Q: The target is an aspartate/glutamate racemase family protein from Pseudomonas: GVTDAGASTAMFLGHAYSVVTTLDRTVPLIEDRLKLSGLYDRCASVRASGLAVLELEEDPLRAVEAIVRQAELAVSQDKAEVICLGCGGMAGLDEQIRQRTGVPVVDGVTAAVTIAESLVRLGLSTSKVRTYATPRPKTIIGWPGRFGR

The starting design is an antibody Fv: VH: DVQLQESGPSLVKPSQTLSLTCSVTGDSVSSSLWSWIRKFPGNRLEYMGYVNVRGETAYNPSLKSRISITRDTSKNQYYLDLNSVTTEDTATYYCANSDFAYWGQGTLVTVSA VL: DIVLTQSPATLSVTPGNSVSLSCRASQSVSLWLHWYQQKSHESPRLLIKAASTRVSGIPSRFSGSGSGTDFTLSINSVETEDFGMYFCQQTLTSISTFGGGTKLEIK

In silico complex, binder last:
């Protein structure tokens, strides 16, 4: 998913990352997803804008400044070395965060699309190499039982 | 609310270093980006540079060899040093927060022999 | 550097009339263009951010529009407290730039 792709990409760029998202109610869902995927140990924090849905409907650009502020706090207080955005689509937002914080910014939506495209290419390449095609066993470790709830 | 207050000398001689302090209350200097801006006689505004959350700086190329912005997180202050001033550096100097919603009141610095 | 050209340099208006102030960027700044009012002996006051978003507490007679390279600040029914300097600013680049300003004065 978008969360997994963003966090995975962030771990190439620094030792600790934080996720910044729009709605407060998604914070526990993001944390649970990161735990399930084995990505949580390098997550410094998951932060939200603090804005209600109605406030966002009245002025969507208000979320921009709130997200940038939470990214600043993730770096200054939570010691994040990378910011992963859980919300897409604002031109220049990642550059604004980069300027203010000094850390790399990963757009989770863009990361997810790019990773999906890469996996298709890799699958197409490996499917042409017959001698390498032995499947790995899939029963060694159960995902749901290990990452808790 | 955030408050910013500039302080420093109002008169500096040519070739000296102009040094200003911005005192911040209501937010931590280490938690945000902080800017210096100046306004020349004739109402021209010039962005001078910033220090960001990690303490990294960026400076206007027109000032690059002369400008330094630093901070002291224990005093909650950040600073402007401008070396080798001339009369063309006479301006009102402002500090401002990251989204420019809060500005200091400004301090006029005159460079004169 | 991104150059912001404001026009006109001076705008004389009778209170009650409406005006538009122009800011043109030498290259696209997307929506990262902001408008300020500055009266004599005061600090700049942010009016409009991101081209069109009025800052809390700013009267509804102020509005902004535009994107990319062409931006407009509109003031409906100018009031006497509106006279002063108006500046645009781009923050797309690390080193921000300001326009040269428009002086709004009483006719």
């Amino acid at each position: 998913g978008v969360t997994d792709a963003g966090a995975s990409t962030a771990m190439f760029l620094g030792h600790a990352y934080s996720v910044v998202t729009t709605l407060d109610r998604t914070v526990p869902l993001i944390e649970d997803r990161l735990k399930l995927s084995g990505l949580y140990d390098r997550c410094a924090s998951v932060r939200a804008s603090g804005l209600a849905v109605l406030e966002l409907e009245e002025d969507p650009l208000r979320a921009v400044e709130a997200i940038v502020r939470q990214a600043e706090l993730a770096v200054s207080q939570d010691k994040a070395e990378v910011i992963c955005l859980g919300c897409g689509g604002m031109a220049g937002l990642d550059e604004q965060i980069r300027q203010r914080t000094g850390v790399p910014v990963v757009d989770g939506v863009t990361a997810a699309v790019t990773i999906a495209e890469s996996l298709v290419r890799l699958g197409l390449s490996t499917s042409k190499v017959r001698t390498y095609a032995t499947p790995r066993p899939k029963t060694i470790i159960g995902w749901p039982g290990r990452f808790g709830r | 609310d955030v408050q910013l207050q500039e302080s420093g000398p109002s008169l500096v001689k040519p070739s000296q270093t102009l040094s200003l302090t911005c005192s911040v209350t209501g937010d931590s200097v280490s938690s945000s980006l902080w800017s210096w801006i100046r306004k020349f006689p004739g109402n021209r505004l010039e962005y001078m540079g910033y220090v960001n959350v990690r303490g990294e700086t960026a400076y206007n190329p027109s000032l690059k060899s002369r400008i330094s912005i630093t901070r002291d997180t224990s005093k909650n202050q950040y600073y402007l040093d401008l070396n080798s001033v001339t009369t063309e550096d006479t301006a009102t100097y402002y500090c401002a927060n990251s989204d420019f919603a809060y500005w200091g009141q400004g301090t006029l610095v005159t460079v004169s022999a | 550097d991104i150059v912001l050209t404001q026009s006109p340099a001076t705008l004389s208006v009778t209170p009650g009339n409406s005006v538009s102030l122009s800011c043109r960027a030498s290259q696209s700044v997307s929506l990262w263009l902001h408008w300020y009012q500055q009266k004599s002996h005061e600090s700049p006051r942010l009016l409009i951010k991101a081209a069109s978003t009025r800052v809390s507490g700013i009267p509804s007679r102020f509005s902004g529009s535009g994107s990319g390279t062409d931006f407009t600040l509109s003031i409906n029914s100018v009031e006497t407290e509106d006279f002063g300097m108006y500046f645009c600013q781009q923050t797309l680049t690390s080193i921000s730039t300001f326009g040269g300003g428009t002086k709004l004065e009483i006719k």

How does it sit on the target?

A: Every structure and binding outcome here is a computed prediction, with nothing measured in an assay. Numbering runs sequentially along each chain rather than by an antibody scheme. Binder residues carry VH or VL, and all others are the target's.

The Fv covers a mostly helical patch. In the first heavy-chain loop, VH D27 forms a salt bridge with R69, and VH S32 hydrogen bonds to E72. In the second, VH N52 lies against R100, while VH V53 nestles among E72, V75, S76 and T101. From the light chain, VL W32 rests on V64, G92 and Q96.

Q: Would VH D27->W + VH S32->N + VH N52->Y hurt how this binder sticks?

A: Yes, it's predicted to hurt badly, so the starting design remains the incumbent, our best so far. The mutations replace the side chains that bond to R69, E72 and the backbone of Q99. Large aromatics may fit these polar sites poorly, but the variant has no reliable placement, and no single mutation can be blamed.

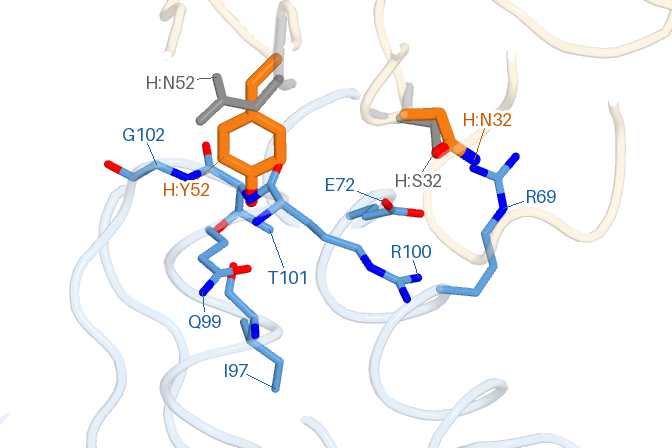
VH N52->Y + VH S32->N, overlaid on the earlier pose near target R69, E72, Q99 and R100, with old side chains gray, new ones orange and target residues blue. Throughout, dashed lines are the polar contacts of just the one model drawn; a bond that most other predictions lack is treated as absent in the text.

Q: Tell me if VH S31->N + VH R54->M + VL W32->F compromises binding.

A: It doesn't; predicted binding strengthens, and this becomes the incumbent. VH N31 keeps serine's backbone hydrogen bond to R69, while also touching L73 and hydrogen bonding to S76. VH M54 trades arginine's bond to the G102 backbone and contact with V103 for packing against V75 and a backbone bond with T101. VL F32 loses V64 and tryptophan's bond to the A91 backbone. The heavy-chain gains plausibly outweigh that loss.

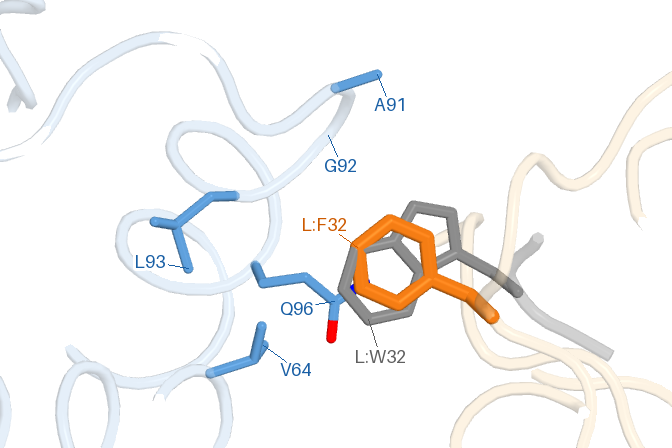
VL W32->F beside target V64, A91, G92, L93 and Q96.

Q: Does VH V53->E + VH S98->E improve complementarity at the interface?

A: No, modelled binding worsens sharply, and both are dropped. In the incumbent, VH V53 sits snugly beside E72, and VH S98 hydrogen bonds to R100. The variant's position is too uncertain to read contacts from, but glutamates here might crowd the interface and bring negative charge near E72.

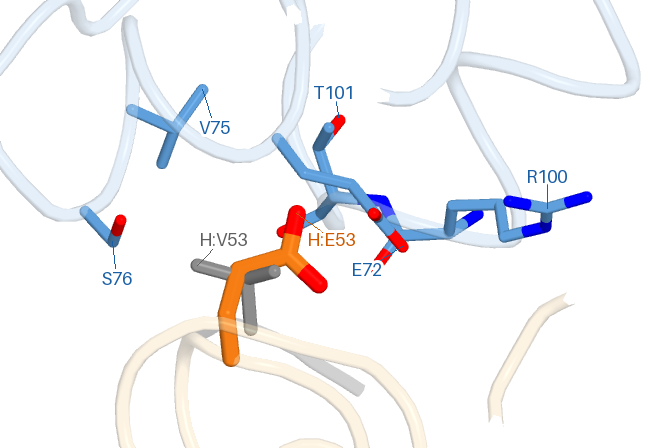
VH V53->E, overlaid on the earlier pose among target E72, V75, S76, R100 and T101.

Q: Would VH S30->P hurt the binder's hold?

A: No, likely no real effect on predicted binding, so serine stays. Either residue only grazes S76, which suggests that this peripheral spot can accommodate proline's rigid ring without gaining from it.

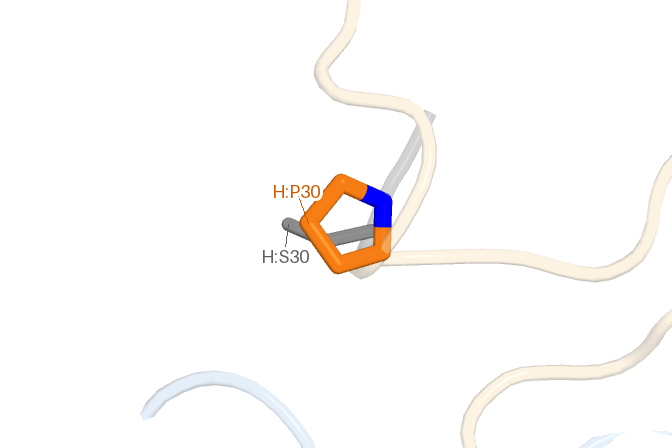
VH S30->P, with no target residue near enough to be drawn.

Q: Tell me if VH D27->Q + VL T91->R compromises binding.

A: Yes, binding is predicted to be severely compromised, and the incumbent stands. Neutral VH Q27 merely brushes R69, where aspartate makes a salt bridge. VL R91 keeps threonine's backbone bond to Q96 but brings a positive charge close to R100. VH N31 also slips off L73. A lost attraction and an added repulsion could both contribute.

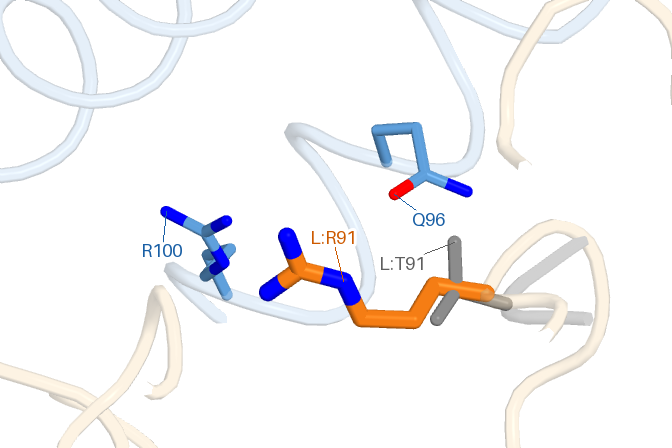
VL T91->R beside target Q96 and R100.

Q: Does VH Y50->S + VL F32->W improve the fit with the target?

A: Yes, predicted binding improves, and both carry forward. The restored VL W32 reaches beyond G92 and Q96 to V64 and L93. It also hydrogen bonds to the A91 backbone, which phenylalanine's ring, lacking an NH, cannot do. VH Y50 only skims R98 and Q99, and serine there makes no lasting contact. Elsewhere, VH S98 gains a hydrogen bond to E72 while losing its packing against R100, and VL L92 gains a backbone bond to Q96. Tryptophan offers the clearer explanation, though the serine may contribute.

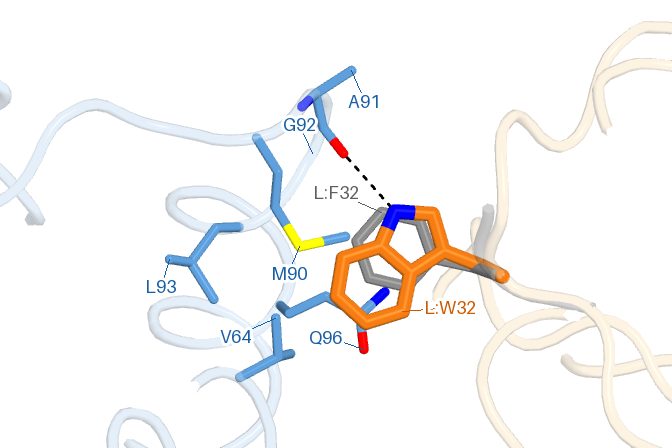
VL F32->W with target V64, A91, G92, L93 and Q96.

Q: Would VH N52->W + VL L31->V + VL S94->T hurt how it sticks?

A: Yes, it's expected to hurt a great deal, so none is kept. In the incumbent, VH N52 bonds to the Q99 backbone and leans on R100, VL L31 touches L61 and M90, and VL S94 touches Q99. No dependable arrangement emerges for the variant. As in the first trial, a bulky aromatic at VH 52 is a suspect, but again it comes with other mutations.

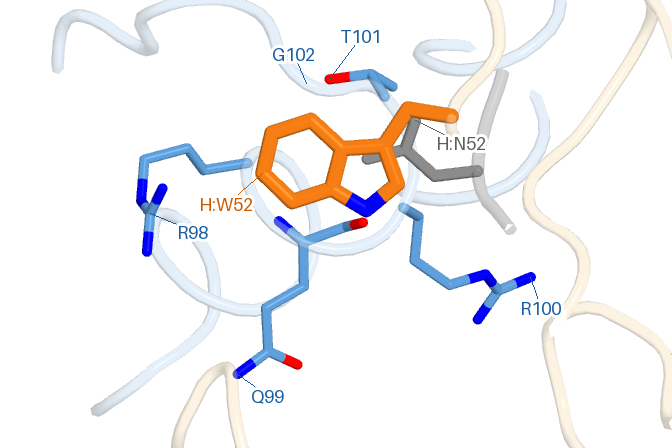
VH N52->W near target R98, Q99, R100, T101 and G102.

Q: Tell me if VL A50->Y compromises binding.

A: It doesn't; it strengthens predicted binding and joins the incumbent. Alanine hardly reaches L61, whereas tyrosine lies across L61, V64 and E65 and hydrogen bonds to E65, although VL K49 loses its contact with that glutamate. This mutation comes alone, so it earns the credit. A ring tipped with a hydroxyl seems well suited to a hydrophobic patch bordered by an acid.

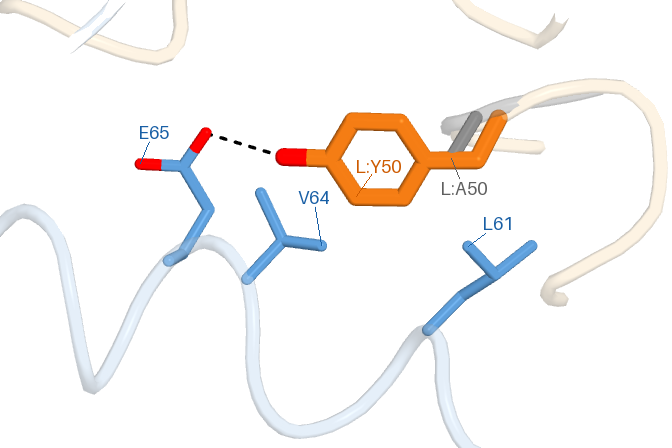
VL A50->Y beside target L61, V64 and E65.

Q: Does VH N31->L improve complementarity?

A: No, computed binding is far worse, and asparagine stays. Leucine rests against S76 but loses the hydrogen bond to it, the backbone bond to R69 and the contact with L73. VH S32 and VH S98 also lose their bonds to E72. Since the two side chains are similar in size, the polar amide probably matters, perhaps by holding the loop where neighboring bonds can form.

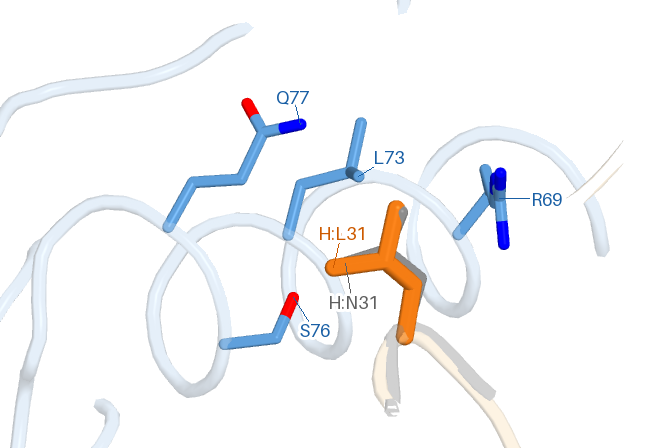
VH N31->L with target R69, L73, S76 and Q77.

Q: Would VH E56->H + VH D99->Y + VL T91->N hurt binding?

A: Yes, it's predicted to hurt, and the incumbent holds. VH H56 settles against G102, which glutamate scarcely reaches. VH Y99 keeps contact with E65 while removing aspartate's like charge, and VL N91 preserves the backbone bond to Q96. VL K49 gains a salt bridge with E65, and VH S98 a backbone bond to R100. Most of that looks favorable, so the contacts explain little, though VH S98 does lose its bond to E72.

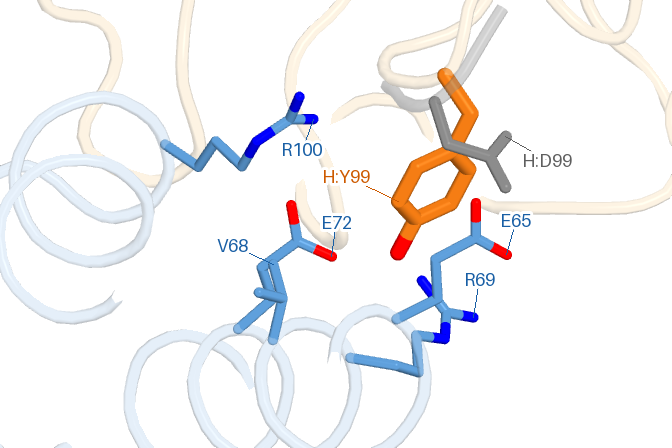
VH D99->Y near target E65, V68, R69, E72 and R100.

Q: Tell me if VH M54->R + VH E56->S + VH D99->T compromises binding.

A: Yes, modelled binding is compromised, so these are set aside. VH R54 retains methionine's contacts and adds V103, VH S56 gives up faint contact with R98 and G102, and VH T99 touches E65 without the repulsion. However, VH S98 now only rests against R100, losing its hydrogen bonds to both R100 and E72. That indirect loss may be the cost.

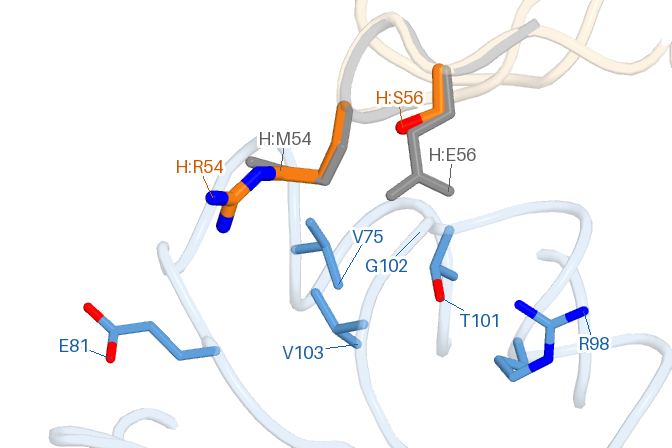
VH M54->R + VH E56->S near target V75, R98, T101, G102 and V103.

Q: Does VH S30->D improve the match to the target?

A: No, predicted binding is essentially unchanged, and serine stays. Aspartate, like serine and proline, makes only glancing contact with S76, and its charge apparently finds no partner.

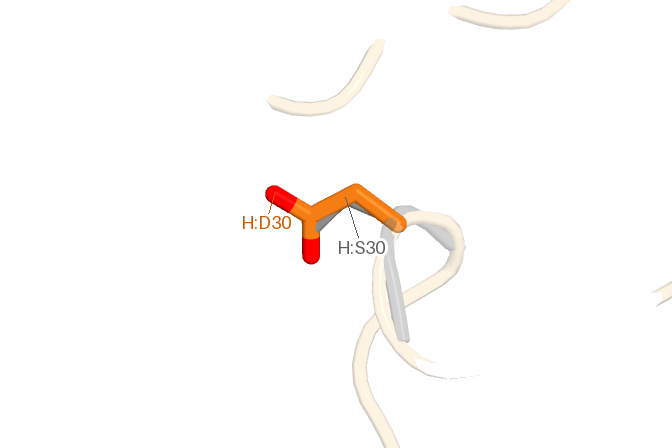
VH S30->D, with no target residue close enough to show.

Q: Would VH N31->Q + VH V53->G + VL L92->I hurt the binder's grip?

A: Yes, a large loss is predicted, and none carries forward. VH Q31 bonds to R69 but loses L73 and S76. VH G53 gives up valine's packing and its backbone bond to R100, which it now just brushes. VL I92 stays marginal, like leucine. The VH D27 salt bridge also breaks, VH L33 shifts from R100 to Q99, and VH M54 leaves V75, although VL K49 gains a salt bridge with E65. The heavy chain seems to loosen broadly, and either of its mutations could be responsible.

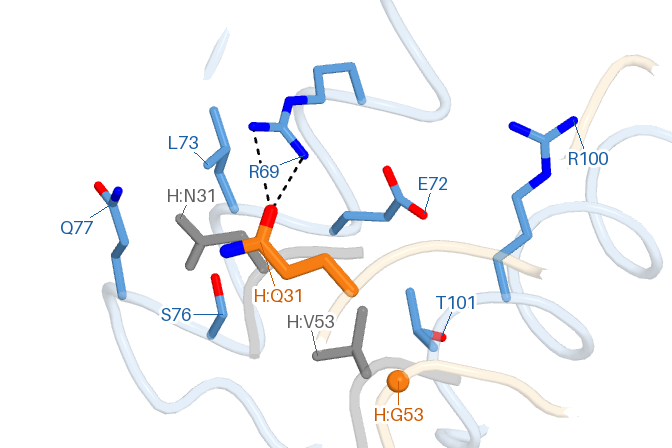
VH V53->G + VH N31->Q among target R69, E72, L73, S76, R100 and T101.

Q: Tell me if VH E56->Q compromises binding.

A: No, predicted binding is intact but about the same, so glutamate stays. Glutamine sits against G102, where glutamate only skirts R98 and G102. Neither that contact nor the charge appears to matter much.

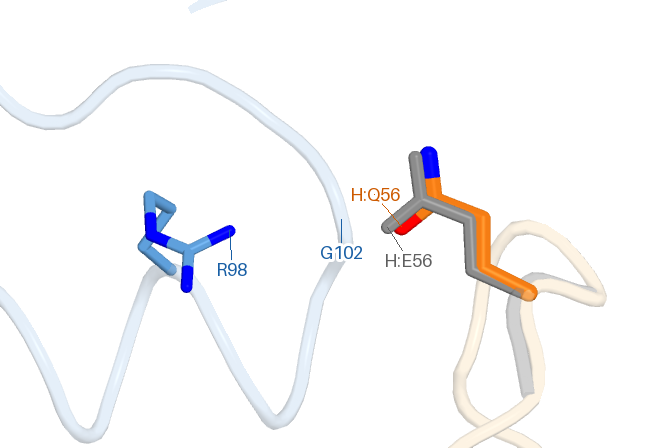
VH E56->Q beside target R98 and G102.

Q: Which design comes out best overall?

A: The incumbent from the VL A50->Y trial, predicted to bind far better than the start, with a confidently modelled interface. It carries VH S31->N + VH Y50->S + VH R54->M + VL A50->Y, with VL W32 restored: VH: DVQLQESGPSLVKPSQTLSLTCSVTGDSVSNSLWSWIRKFPGNRLEYMGSVNVMGETAYNPSLKSRISITRDTSKNQYYLDLNSVTTEDTATYYCANSDFAYWGQGTLVTVSA VL: DIVLTQSPATLSVTPGNSVSLSCRASQSVSLWLHWYQQKSHESPRLLIKYASTRVSGIPSRFSGSGSGTDFTLSINSVETEDFGMYFCQQTLTSISTFGGGTKLEIK

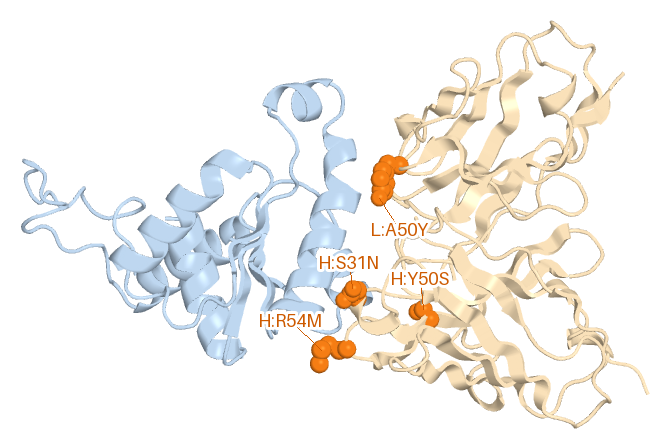
The final complex, with the target pale blue, the binder pale orange and side chains that differ from the start as orange spheres.

Q: What does this target want from a binder?

A: The predictions favor light-chain aromatics over the hydrophobic surface: VL Y50 on L61 and V64 with a bond to E65, and probably VL W32 across V64, G92, L93 and Q96. From the heavy chain they favor compact polar residues: VH D27 at R69, VH N31 at S76, VH S32 and VH S98 at E72, and VH N52 at Q99 and R100. Beside these, hydrophobic VH V53 and VH M54 cover V75 and T101. The evidence is firmest for VL Y50 and VH N31, which single mutations isolate.

They disfavor leucine at VH 31. Less certainly, since the mutations come in groups, they disfavor aromatics at VH 52, glycine or glutamate at VH 53, arginine at VL 91 and removing the acid at VH 27. Both variants that relieve the like charge at VH D99 fare worse, so that apparent flaw is no easy gain. VH 30 tolerates proline or aspartate, and VH 56 glutamine, without predicted benefit.